Interviewer: The target is a flavin reductase like domain-containing protein from Micrococcales, and the binder is a nanobody.

Target sequence: MTLNDEMVAPVHQQQLVSQEAFRGAMGAIPTPVSIVTTALGAPHGTTVSAFASLSLDPPMVLVSLQDNSDLLEMIRQTKRFGLNVLAYNQGDIAATFAQRGIDRFAQVDWQMDHGSPRLAGVASWTACRVADFVTAGDHVIVTGLVESAFDVDIAGLVYQHRRFGHFTPTEPAP

Starting design: DVQLQASGGGSVQAGGSLRLSCVASQNISSFAFIGWYRQVPGSQRERVALIVGEYIRYAGSVEGRFTISRDNAKNSIYLQMNNLKPEDSAVYYCRARNRESYWGQGTQVTVSS

How does the starting design sit on the target?

Designer: It lies across a helix and the loops around it. Numbering runs sequentially along each chain, without an antibody scheme. Binder Phe33, Val52 and Arg97 gather around Met74 on the target helix. Binder Arg95 and Arg97 form salt bridges with target Asp70, while Arg47 and Arg57 pair with target Glu73. CDR3 also reaches the target loop carrying Ile102 and Asp103. All structures and effects on binding here are computed, judged from a prediction model's view of the interface rather than measured.

Interviewer: Take F33H, in CDR1. The phenylalanine rests against target Asp70 and Met74. What does histidine do?

Designer: It brings a large predicted loss, and the nanobody can no longer be placed with confidence. Histidine keeps a flat ring but is smaller and more polar, so it probably makes a poorer partner for the methionine.

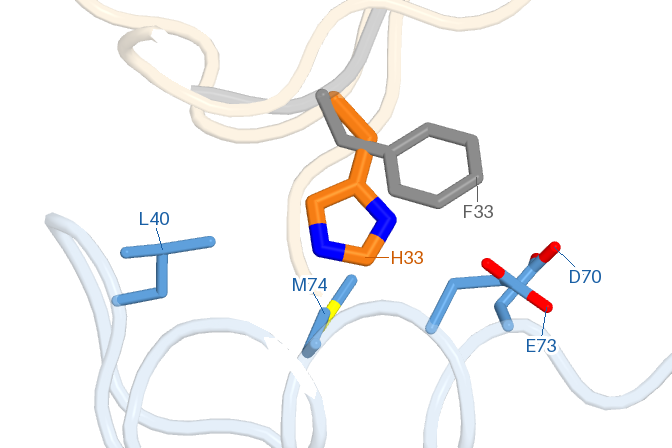
F33H laid onto the earlier pose, with the old side chain in gray, the new one in orange, and target Leu40, Asp70, Glu73 and Met74 in blue. Only one of the repeated predictions is pictured each time, with dashes for its possible hydrogen bonds; the text counts only contacts that most of the models share.

Interviewer: In CDR2, Gly53 only grazes target Leu40. What about G53F?

Designer: Predicted affinity falls steeply, leaving no reliable pose to inspect. There may be too little room for a ring, or this turn may need a backbone shape that glycine adopts most easily.

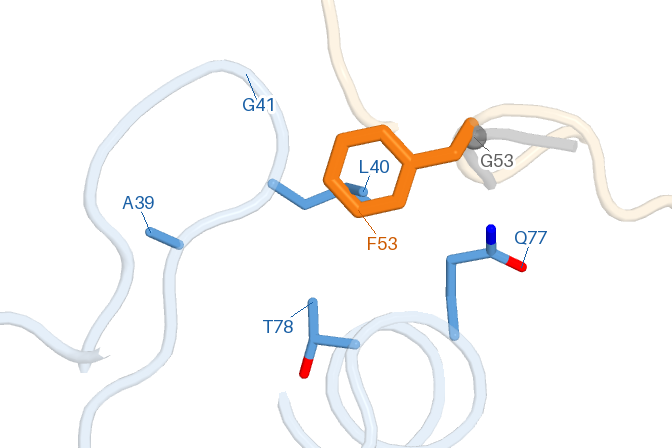
G53F overlaid on the earlier pose, near target Leu40, Gln77 and Thr78.

Interviewer: Arg57, also in CDR2, lies against target Glu73 and forms a salt bridge with it, but sits near the like charge of target Arg76. How does R57W fare?

Designer: It is predicted to be severely damaging, and the binding mode becomes uncertain. Tryptophan removes the possible repulsion but cannot form the salt bridge. I infer that pairing with Glu73 matters more, though the bulky ring could also fit badly.

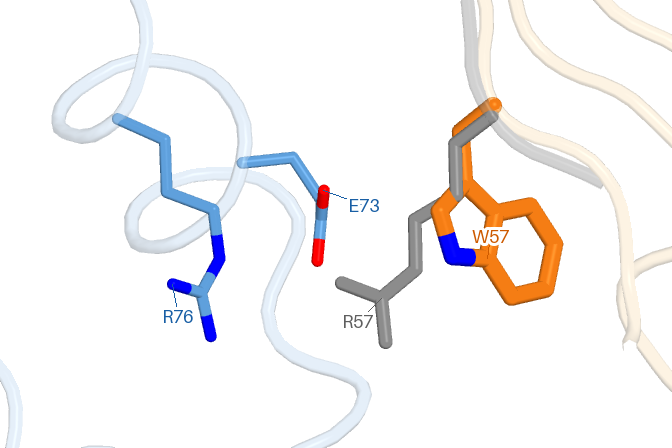
R57W placed on the earlier pose, beside target Glu73 and Arg76.

Interviewer: In CDR3, Arg99 touches target Pro43 and Asp103, forming a salt bridge with the latter. What happens with R99P?

Designer: The predicted loss is large, with no dependable placement. Proline has neither arginine's reach nor its charge, and it restricts the backbone. Any of those could contribute.

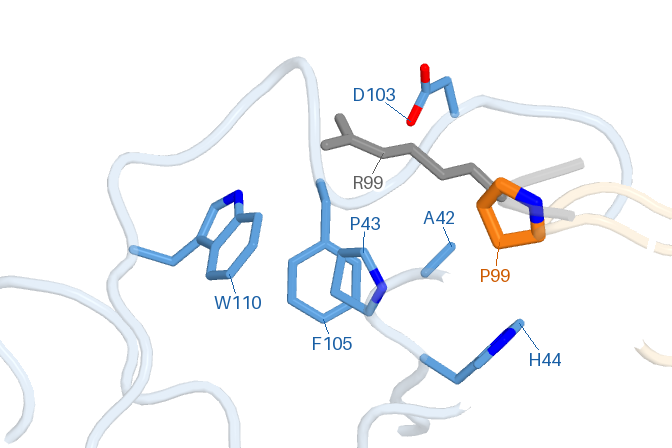
R99P with target residues including Pro43, His44 and Asp103.

Interviewer: And R99W, which offers a large ring to that same Pro43 and Asp103 site?

Designer: Predicted affinity again falls sharply, and no convincing pose emerges. Size alone apparently cannot replace a flexible, positive side chain beside the aspartate.

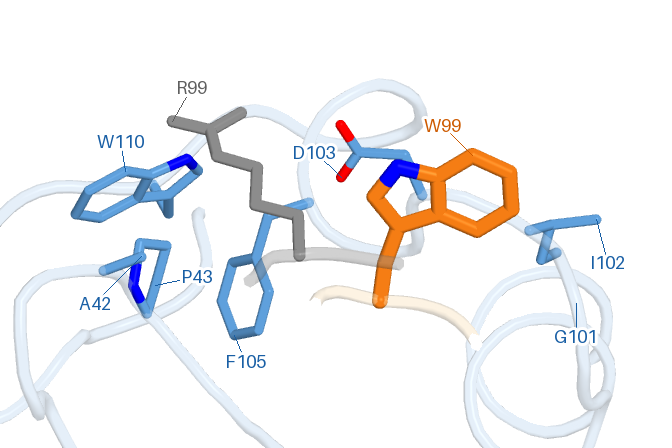
R99W with target residues including Pro43, Asp103, Phe105 and Trp110.

Interviewer: Next door, binder Glu100 contacts target Ile102 and Asp103 and makes a hydrogen bond to the Asp103 backbone. What does E100L do?

Designer: It gives a predicted gain over the start and becomes the best design so far. Leucine gives up the hydrogen bond but still lies against both residues. It plausibly suits the nonpolar Ile102 better, and it removes a negative charge beside Asp103.

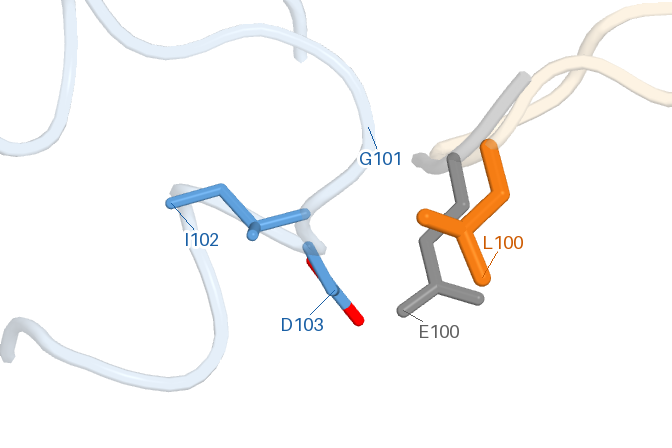
E100L beside target Gly101, Ile102 and Asp103.

Interviewer: With Leu100 carried forward, consider R97K. This CDR3 arginine pairs with target Asp70, leans on Met74 and lies near the target's positive Arg104.

Designer: The substitution is predicted to be tolerated, with no clear change, so the best design so far keeps arginine. Lysine retains the Met74 contact without the salt bridge. That bridge seems dispensable, perhaps because binder Arg95 also pairs with Asp70.

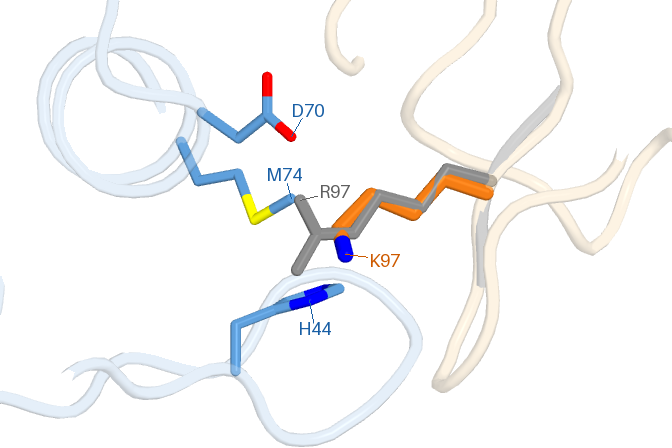
R97K with target His44, Asp70 and Met74.

Interviewer: What if that arginine, with its Asp70 and Met74 contacts, becomes asparagine in R97N?

Designer: Predicted affinity falls. Asparagine only brushes target His44 and Met74. Taken with lysine, this suggests the position needs enough length to reach the methionine. Positive charge may help too, since asparagine loses length and charge together.

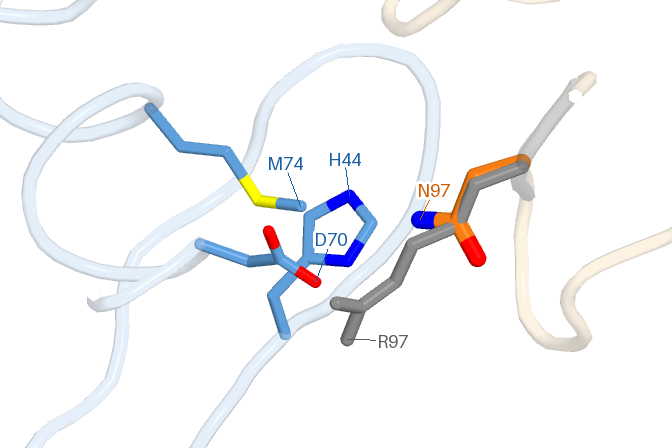
R97N with target His44, Asp70 and Met74.

Interviewer: Back in CDR1, Ala32 sits against target Leu40. How does A32V compare?

Designer: Predicted affinity is essentially unchanged, and alanine stays. Valine touches the same leucine and finds no new partner, so the extra bulk seems to fit without adding anything.

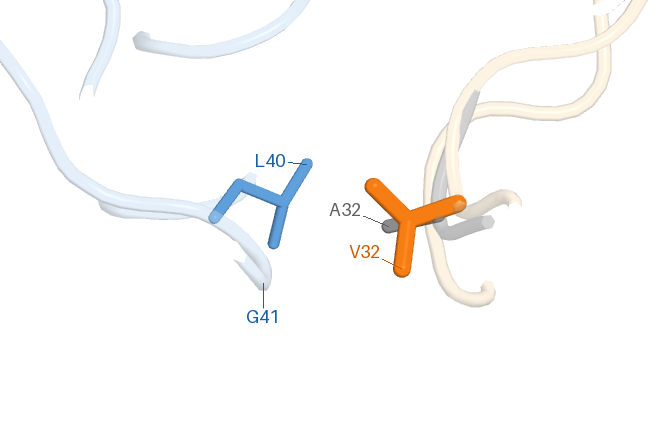
A32V near target Leu40 and Gly41.

Interviewer: Glu54 in CDR2 makes only glancing contact with target Gln77. What comes of E54L?

Designer: It is predicted to be advantageous and joins Leu100 in the best design so far. Leu54 forms a hydrogen bond to Gln77 through its backbone, so the side chain's role is probably indirect. It may settle the turn differently, or help by removing a negative charge near a helix bearing acidic residues.

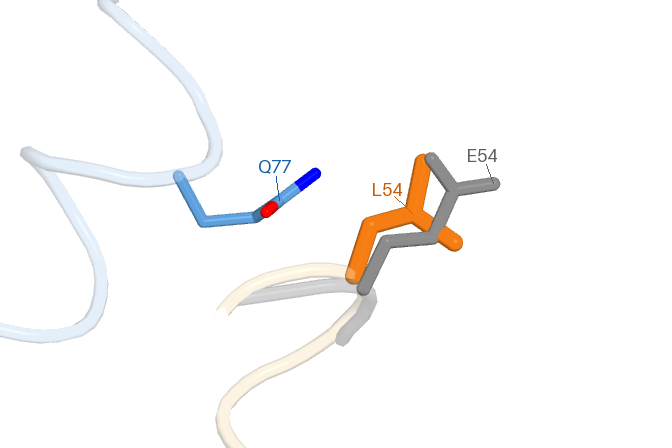
E54L beside target Gln77.

Interviewer: Its neighbor in the binder, Tyr55, rests on target Arg76. What does Y55R do?

Designer: Predicted affinity rises, making this variant the best design so far. Arg55 lies along target Arg76 and Gln77 and adds a backbone hydrogen bond to Gln77, while binder Arg47 loses some packing against target Glu73. The gain comes despite the like charge of Arg76. My inference is that replacing the tyrosine lets the backbone sit better against Gln77.

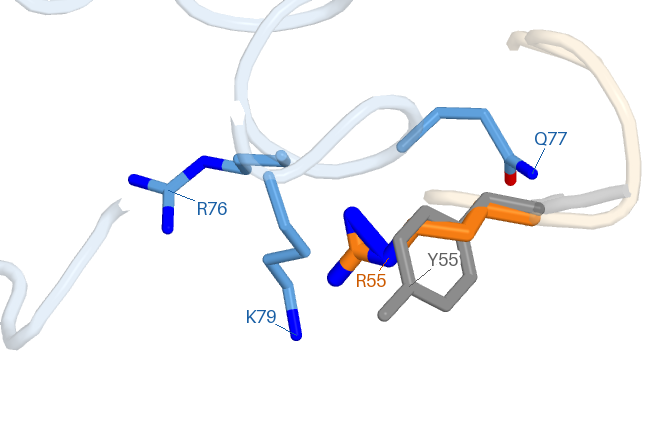
Y55R with target Arg76, Gln77 and Lys79.

Interviewer: In that design, binder Gly53 lightly touches target Leu40 and Gln77. What about G53D?

Designer: That is a predicted loss, so glycine remains. Aspartate presses against both residues and forms a hydrogen bond to Gln77, and binder Arg47 regains its packing with target Glu73. However, binder Leu54 and Arg55 lose their backbone hydrogen bonds to Gln77, and Val52 comes away from target Met74. Together with G53F, this suggests that a side chain here disturbs the turn, costing more than its own contacts repay.

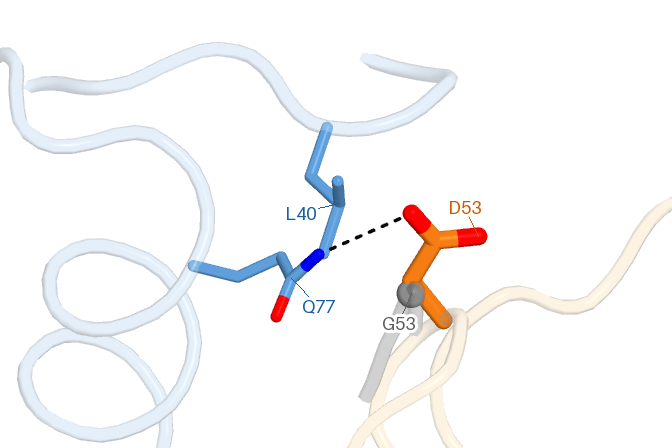
G53D with target Leu40 and Gln77.

Interviewer: R55G removes the binder side chain lying along target Arg76 and Gln77. What is the result?

Designer: It is predicted to be tolerated, about level with the best design so far, which keeps Arg55. Gly55 preserves the backbone hydrogen bond to Gln77. Binder Leu54 loses its own, while Val52 gains contact with that glutamine. So the benefit of Y55R probably owes more to the backbone arrangement, or to losing tyrosine, than to arginine itself.

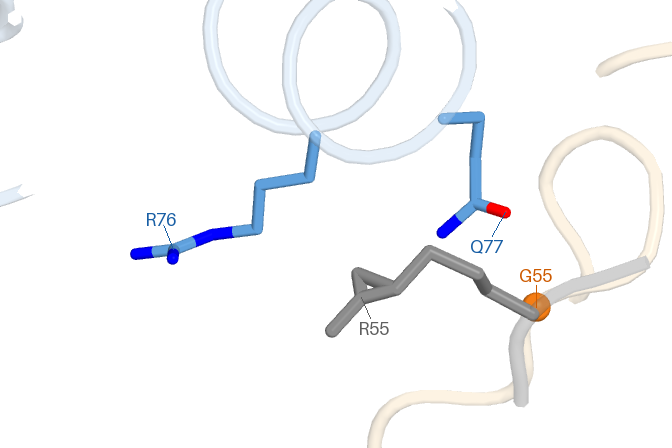
R55G beside target Arg76 and Gln77.

Interviewer: Binder Arg99 still touches target Pro43 and pairs with Asp103. How does R99Y do?

Designer: It is predicted to be damaging. Tyrosine stays against Asp103 but loses the salt bridge and the Pro43 contact, although binder Leu100 picks up contact with target Gly101. Proline, tryptophan and tyrosine all fall short here, and their shared lack of positive charge is a likely reason.

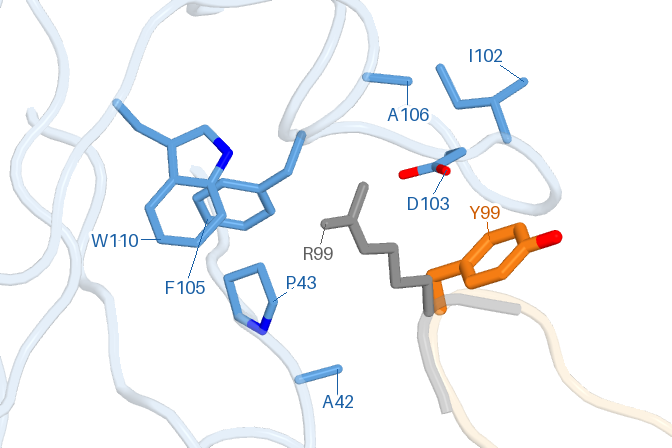
R99Y with target residues including Pro43, Ile102, Asp103 and Phe105.

Interviewer: Val52 in CDR2 nestles against target Glu73 and Met74. What does V52A do?

Designer: Predicted affinity falls a long way, and the nanobody has no trustworthy pose. Valine's branches probably fill space against the helix that alanine leaves empty, and they may also support the CDR2 turn.

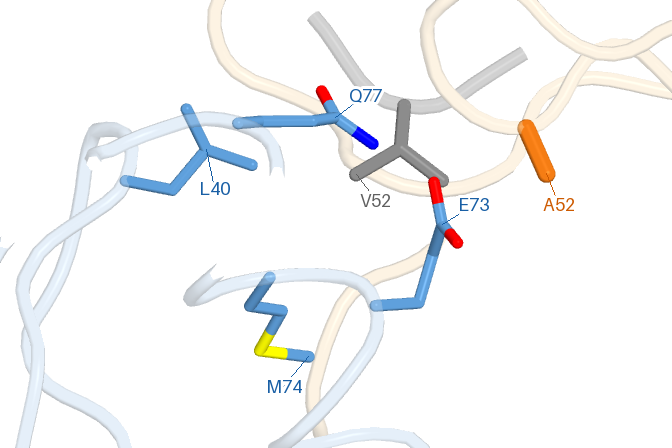
V52A with target Leu40, Glu73, Met74 and Gln77.

Interviewer: Which design is best overall?

Designer: The one carrying E54L, Y55R and E100L. It shows a large predicted gain over the start, and its interface is modelled with confidence.

Final design: DVQLQASGGGSVQAGGSLRLSCVASQNISSFAFIGWYRQVPGSQRERVALIVGLRIRYAGSVEGRFTISRDNAKNSIYLQMNNLKPEDSAVYYCRARNRLSYWGQGTQVTVSS

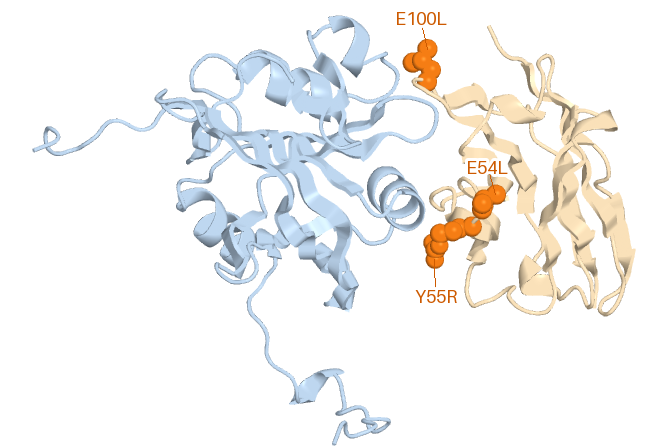
The whole final complex, with the target in pale blue, the binder in pale orange, and the side chains changed by E54L, Y55R and E100L as orange spheres.

Interviewer: So what does this target want from a binder?

Designer: The predictions favor nonpolar packing around target Met74, with positive side chains meeting the nearby acids. On the binder, that means Phe33, Val52 and a long, positive residue at 97, either arginine or lysine. They favor arginine at 57 for target Glu73 and at 99 for target Asp103. Binder Arg47 and Arg95 also form salt bridges, though no variant tests them.

At the edges, they favor leucine over glutamate at binder positions 54 and 100, and a CDR2 backbone that can hydrogen-bond to target Gln77, with glycine kept at 53. Position 55 accepts arginine or glycine, and 32 accepts alanine or valine. They argue against shrinking the residues around Met74 or making them more polar, trading Arg57 or Arg99 for uncharged rings, and adding a bulky or acidic side chain at 53.